# A minibinder at the N-terminal face of a nucleoside deaminase

A methionine, the very first residue of the chain as modelled, marks this site on a nucleoside deaminase from Actinomycetota. Beside it lies a largely hydrophobic strand surface, which leads through an acidic loop into a helix. The binder is a helical miniprotein of 73 residues. All structures and binding effects described here are computed, and none has been measured.

Target sequence: MLRTAYEEAANGLNEGGIPIGAALFHRDGTLLGAGHNRRIQEDDASVHAETDAFRKAGRRRDYPDCVMVTTLSPCWYCSGLVYQFNIGAVVIGEAENFYGGHDWLIEKGVEVIVLDDPECTEILKTFIHEHPEIWHEDIGL

Starting binder: SPRESAAREVRRWRRSAEGEERRAAERLLRAIERRDAEAIKRVVNEMRRHLPVSARSALIDYEIQLQLEARAN

Backbone model:
């Protein structure tokens, strides 16, 4: 699960983008779709890792049985995606570089797991250090 | 299953592990058996640079499964 999202983050980095990855899984372990932040690659600020994974999974009727795995705490926009479609759980690689909307998701009854994974933290931290202006733009600063 | 995969990968690592790494492998096998997600997380973090990628991945997947099961009940 987390490895899949991390590899998407690494792929995004190799393309010159922000290294944030995500994957939608069914609770039975089936990979449904994976994606990464593409704001740079597609010149489109709306393409977050979570939205890319969600669109790649296609239209589904079983979102309550799905798990959104992401390398970084989802922002308010992506937290809204999780809640709007009743995605049953969120697994978060790290929330050190950015602390998003997962407290609100917990309040709404979404299952949330924060792994505090050092690899997820480090890949994004290194990018932020090298490209602070791109990062600030992605988080609305 | 994530439990069986984690145990298999840790046993494989244990075959060539020595000293601190071998003791860590034994701790992981006990934590897997006891379904102890916090112990798994701690040892994975301690041994991050020494664990094969396949073992670390399987252990994290099992940790996720254990946490999801606990929250669902």
């Amino acid at each position: 699960m987390l490895r899949t999202a991390y590899e998407e983050a690494a792929n995004g980095l190799n393309e010159g983008g922000i290294p944030i990855g995500a994957a939608l899984f069914h609770r039975d372990g089936t990979l449904l779709g994976a994606g990464h932040n593409r704001r740079i690659q597609e010149d489109d600020a709306s393409v977050h890792a979570e939205t890319d994974a969600f669109r790649k999974a296609g239209r589904r009727r079983d979102y309550p049985d799905c798990v959104m795995v992401t390398t970084l705490s989802p922002c308010w926009y992506c937290s809204g995606l999780v809640y709007q479609f009743n995605i049953g759980a969120v697994v978060i690689g790290e929330a050190e570089n950015f602390y998003g909307g997962h407290d609100w998701l917990i309040e709404k009854g979404v299952e949330v797991i924060v792994l505090d994974d050092p690899e997820c933290t480090e890949i994004l931290k290194t990018f932020i250090h090298e490209h602070p202006e791109i990062w600030h733009e992605d988080i609305g600063l | 299953s994530p439990r069986e995969s984690a145990a298999r990968e840790v046993r494989r690592w244990r075959r060539s592990a020595e000293g601190e790494e071998r003791r860590a492998a034994e701790r992981l096998l006990r934590a897997i058996e006891r379904r102890d997600a916090e112990a798994i997380k701690r040892v994975v973090n301690e041994m991050r640079r020494h664990l094969p990628v396949s073992a670390r991945s399987a252990l994290i997947d099992y940790e996720i499964q254990l946490q999801l099961e606990a929250r669902a009940n």

The binder presents two helices. On helix 4, I60 and D61 meet target L2 and M1, I64 nestles against target M1, V91 and L115, and Q67, L68 and R71 cover target I113. Helix 3 brings K41 to target L115 and D116, and R48 to target P118. Each step mutates the parent, meaning the best design up to that point, and is judged against it.

## Helix 4 and the I113 strand

Step 1 introduces Q67L and R71G, both on helix 4, and the pair is predicted to enhance affinity. Leucine lies against target I113, as the glutamine did. Glycine gives up the arginine's packing with target E111 and I113 and its hydrogen bond to the V112 backbone, keeping only a faint touch on E111. A leucine may suit I113, or the arginine may have been awkward to accommodate, but the contacts do not account for the gain. The double mutant becomes the parent.

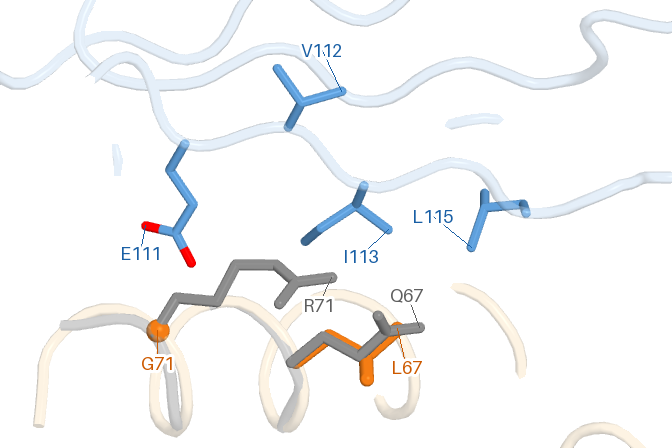
Binder mutations R71G and Q67L beside target E111, V112, I113 and L115, with old side chains in gray, new ones in orange and target residues in blue. Dashes in these pictures mark polar contacts in a single prediction; only those that persist from model to model count as bonds in the text.

Step 2 makes I60L and L68I on helix 4, and this form is expected to grip the target far less tightly. In the parent, I60 rests against target L2 and L68 against target I113, whereas the mutant cannot be placed reliably. Both swaps preserve size and hydrophobicity while moving a branch point, so shape probably matters at one or both positions. The parent stays.

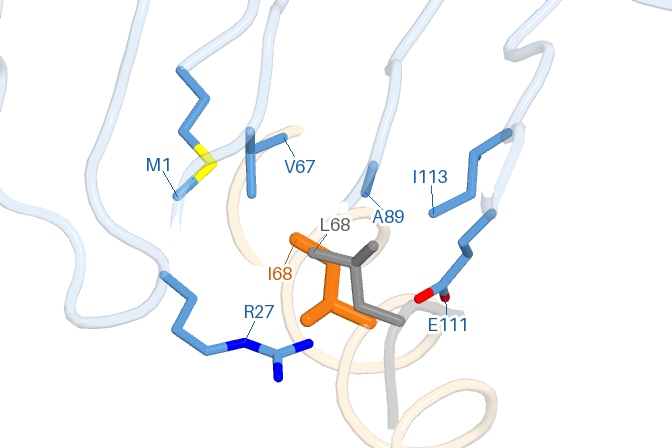
Binder mutation L68I, shown with target M1, R27, V67, A89, E111 and I113.

## Helix 3 and the L115 loop

Step 3 combines K41E on helix 3 with D61N on helix 4, and the mutant should bind much less avidly than the parent. K41 had hydrogen-bonded to the backbone of target L115, and D61 to that of target M1, but now no dependable complex emerges. Glutamate cannot donate the lysine's bond and brings negative charge toward target D116, while asparagine removes a charge from beside the target's amino terminus. Either could be responsible, and neither is kept.

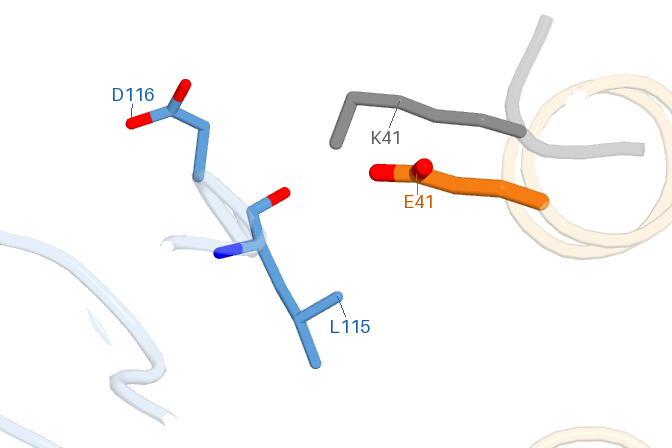
Binder mutation K41E next to target L115 and D116.

Step 4 makes K41L alone, which the prediction marks as affinity-reducing. The hydrogen bond to the target L115 backbone disappears, and leucine finds no lasting contact in its place. I infer that this position needs lysine's reach and charged tip to engage the loop. K41 is retained.

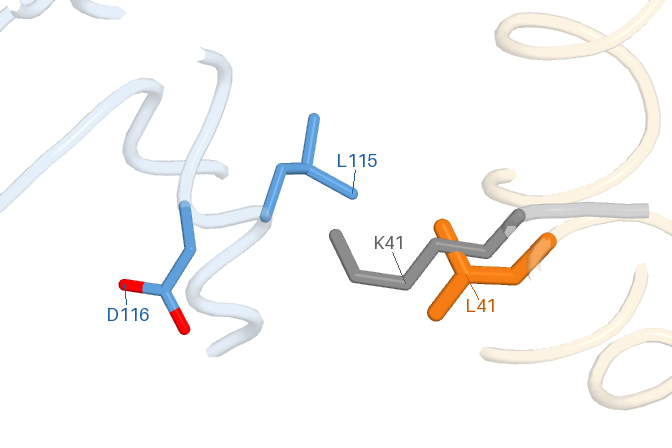
Binder mutation K41L next to target L115 and D116.

Step 5 is N45I, one turn along helix 3, and this form is modelled to hold the target about as tightly as the parent. Asparagine only grazed target P118, and isoleucine settles against the ring. Elsewhere, binder K41 trades its bond to the L115 backbone for packing and a salt bridge with target D116, and binder R56 gains a salt bridge to target D117. These added contacts bring no clear advantage, so N45I is not carried forward.

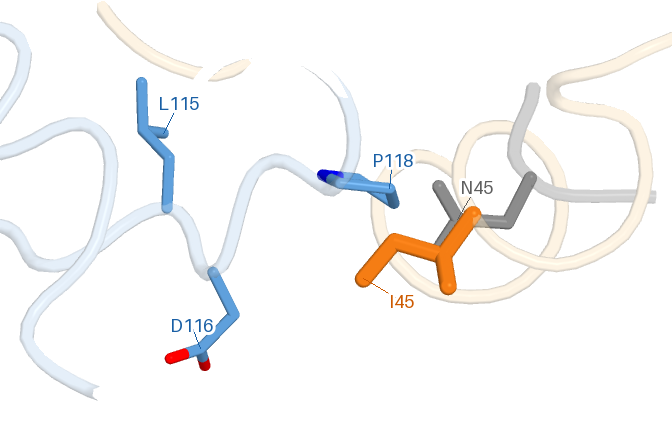
Binder mutation N45I with target L115, D116 and P118.

## The N-terminus and the acidic patch

Step 6 pairs D61G with I64L on helix 4, and the mutant should bind far more weakly than the parent. D61 had bonded to the target M1 backbone and I64 had fitted among target M1, V91 and L115; the mutant has no convincing binding mode. Glycine removes the carboxylate and may loosen the helix, and leucine reshapes a central hydrophobic contact. We cannot apportion the blame, and both are dropped.

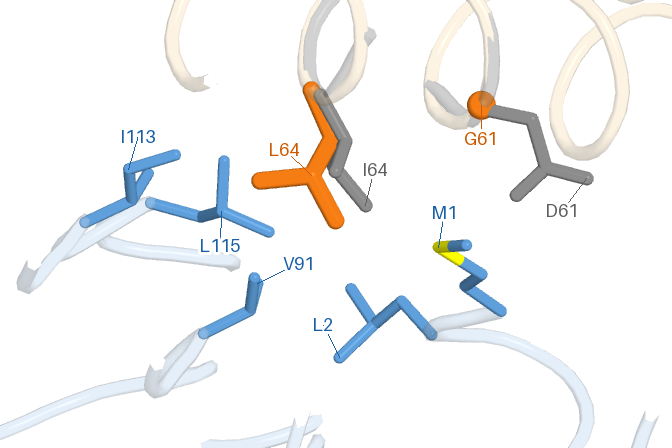
Binder mutations I64L and D61G, laid onto the parent's pose, with target M1, L2, V91, I113 and L115.

Step 7, R56H on helix 4, is computed to reduce affinity. The arginine sits near target R3, an apparently unfavorable pairing of like charges. Histidine avoids that, but only brushes target D117 and E119. A long, positive side chain probably gains more from this acidic neighborhood than it loses to R3. R56 stays.

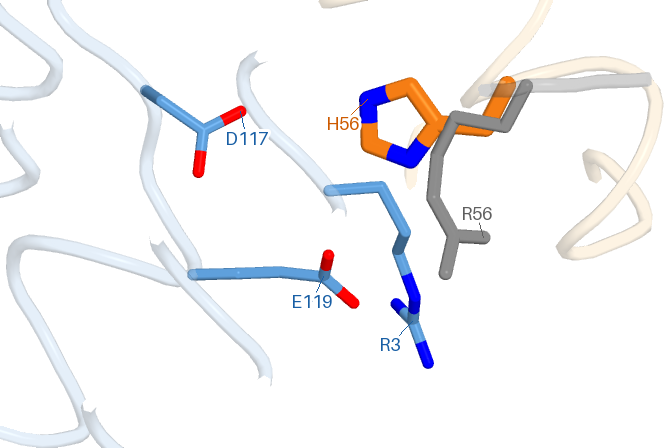
Binder mutation R56H among target R3, D117 and E119.

Step 8 makes R48H on helix 3 and L67Q on helix 4, and this form is predicted to grip more tightly. Histidine keeps the contact with target P118 but loses the arginine's salt bridge to E119. The restored glutamine still lies against target I113. Meanwhile binder K41 moves its backbone hydrogen bond from target L115 to V114 and gains packing with L115 and D116.

A compact ring against the proline may let helix 3 seat better, although neither mutation is tested alone. The result does show that the predictions do not require leucine at 67. This design, with H48, Q67 and G71, is the new parent.

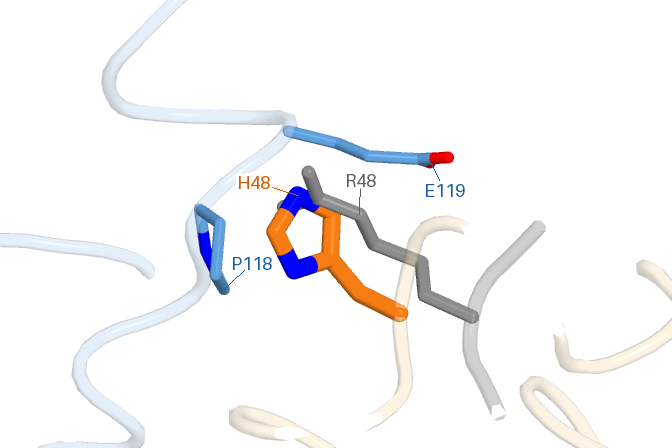
Binder mutation R48H beside target P118 and E119.

Step 9 puts D61R and L68W into helix 4, and the mutant should bind much less avidly. The parent uses D61 to bond to the target M1 backbone and L68 to cover target I113, while the mutant's position on the target is uncertain. Reversing the charge beside the amino terminus could be costly, as could forcing an indole into a leucine's space. Neither is adopted.

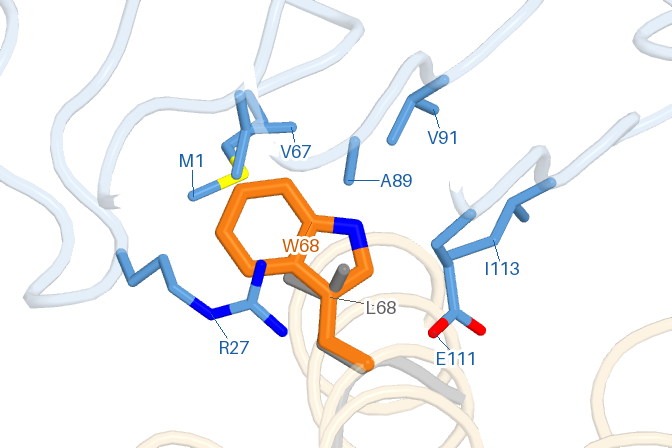
Binder mutation L68W, laid onto the parent's pose, with target M1, R27, V67, A89, V91, E111 and I113.

## The flanks of L115

Step 10 is K41M on helix 3, and the predicted effect is a large drop in affinity. In this parent the lysine bonds to the target V114 backbone, lies along L115 and D116, and forms a salt bridge with D116. With methionine, no trustworthy complex forms. Methionine offers much of lysine's length without the ammonium group, so, as with leucine, the missing charged donor is the likely cause. The lysine stays.

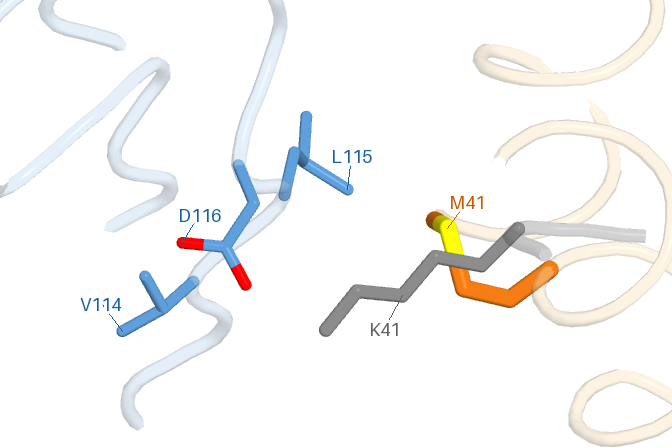
Binder mutation K41M with target V114, L115 and D116.

Step 11 makes E63D on helix 4, and this form is expected to hold the target far less tightly. Glutamate and aspartate both make only marginal contact with target L115, so the contacts do not explain the loss. Aspartate's poorer helix propensity is one possibility. E63 is kept.

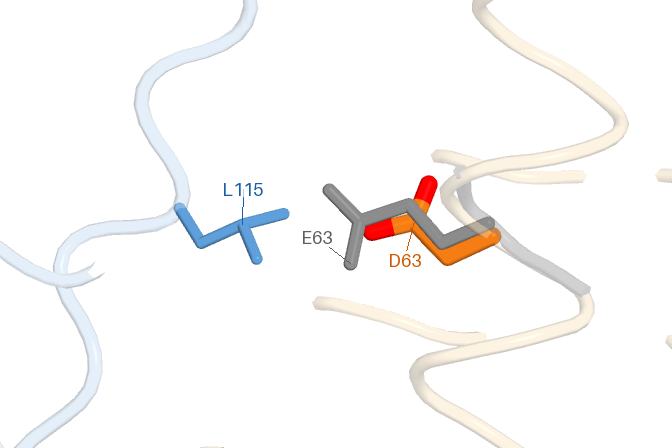
Binder mutation E63D near target L115.

Step 12 combines K41F on helix 3 with E63L on helix 4, and the mutant should bind far more weakly than the parent. It cannot be placed with any assurance. Phenylalanine can supply neither the lysine's bond to target V114 nor its salt bridge to D116, in keeping with the other replacements at 41. The effect of leucine at 63, where glutamate skimmed target L115, cannot be separated out. The parent is unchanged.

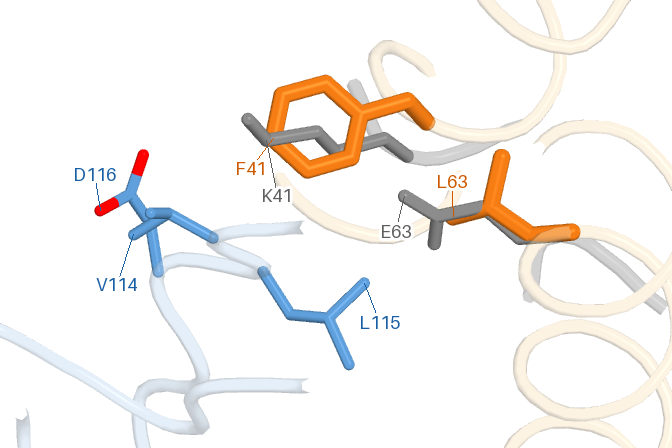
Binder mutations K41F and E63L with target V114, L115 and D116.

## The rim of the interface

Step 13 makes H48L on helix 3 and R56V on helix 4, a pair predicted to reduce affinity sharply. In the parent, H48 rests against target P118, and R56 lies along E119 and forms salt bridges with both D117 and E119. The mutant yields no reliable arrangement. Valine cannot pair with those acids, which fits the loss seen with histidine at 56, but leucine at 48 may contribute too. Both are discarded.

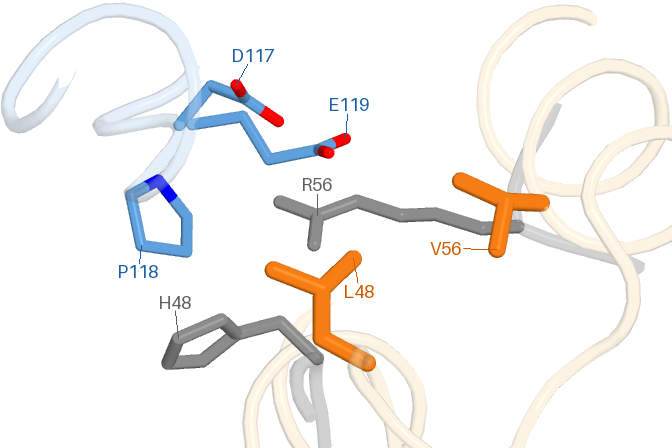
Binder mutations R56V and H48L with target D117, P118 and E119.

Step 14 is G71L, near the end of helix 4, and this form is modelled to grip the target more tightly. Glycine hardly reached target E111, whereas leucine lies against it, presumably along the glutamate's aliphatic stem. Leucine also favors a helix much more than glycine does, so both packing and stability may help. The mutant becomes the parent.

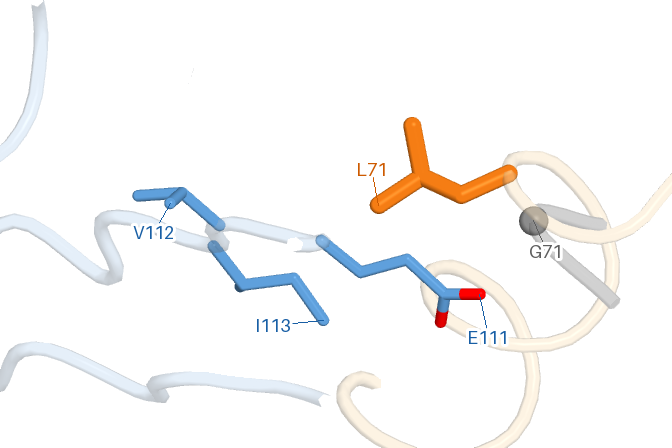
Binder mutation G71L with target E111, V112 and I113.

Step 15 makes R49I on helix 3, and the mutant should bind less avidly than the parent. Arginine makes only a glancing contact with target E122, and isoleucine makes none that persists. Even a loosely held positive charge may be useful facing this acidic helix. R49 remains.

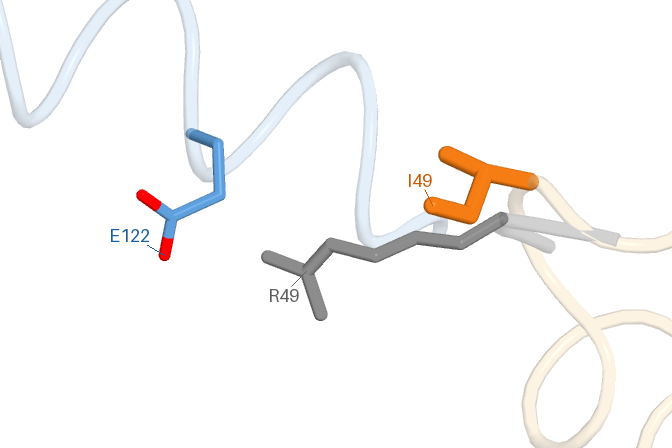
Binder mutation R49I near target E122.

Step 16 pairs N45H on helix 3 with V53G on helix 4, and the computed effect is lower affinity. In this parent, N45 hydrogen-bonds to the backbone of target L115 and D116 and contacts P118; histidine keeps only the proline contact. Glycine loses the valine's packing against target R3. Binder R56 is no longer close to R3, but any relief is evidently outweighed, whether by the lost bonds, the lost packing or both. Neither mutation is kept.

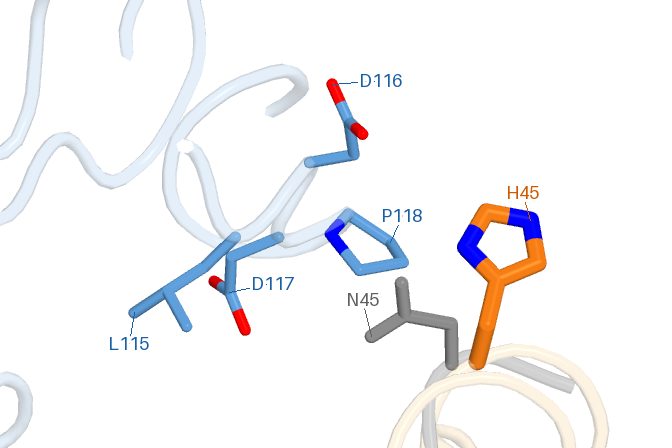
Binder mutation N45H with target L115, D116, D117 and P118.

## The whole interface

The best design is the one from step 14. It differs from the start only by R48H and R71L, yet it is predicted to bind far better, and its interface is modelled with confidence.

Final binder: SPRESAAREVRRWRRSAEGEERRAAERLLRAIERRDAEAIKRVVNEMHRHLPVSARSALIDYEIQLQLEALAN

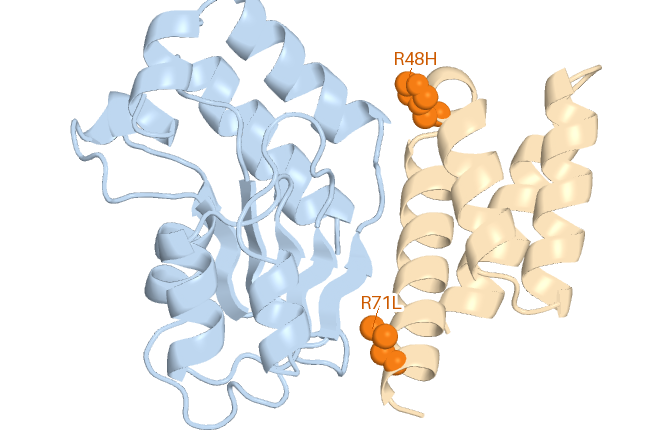
The final complex, with the target in pale blue, the binder in pale orange and the side chains that differ from the start as orange spheres.

The predictions favor a hydrophobic stripe along helix 4, with I60 against target L2, I64 among M1, V91 and L115, and L68 on I113, while D61 bonds to the M1 backbone. These four were changed only in pairs, so their individual importance is uncertain, but every such pair fared much worse, even with conservative swaps. At the end of the stripe, glutamine serves at 67, and leucine beats glycine at 71, against target E111.

Along the acidic loop and helix, the predictions favor long, positive side chains. The clearest case is K41, which engages the target V114 backbone and D116, followed by R56 facing D117 and E119, and R49 near E122. Target P118 is met by H48, though its benefit was never isolated, and by N45, which also bonds to the loop backbone and where isoleucine made little difference in an earlier parent. V53 covers target R3. The changes to avoid are replacing the positive residues at 41, 49 or 56 with neutral ones, reshaping the hydrophobic stripe, and shortening E63, which matters more in the models than its slight contact suggests.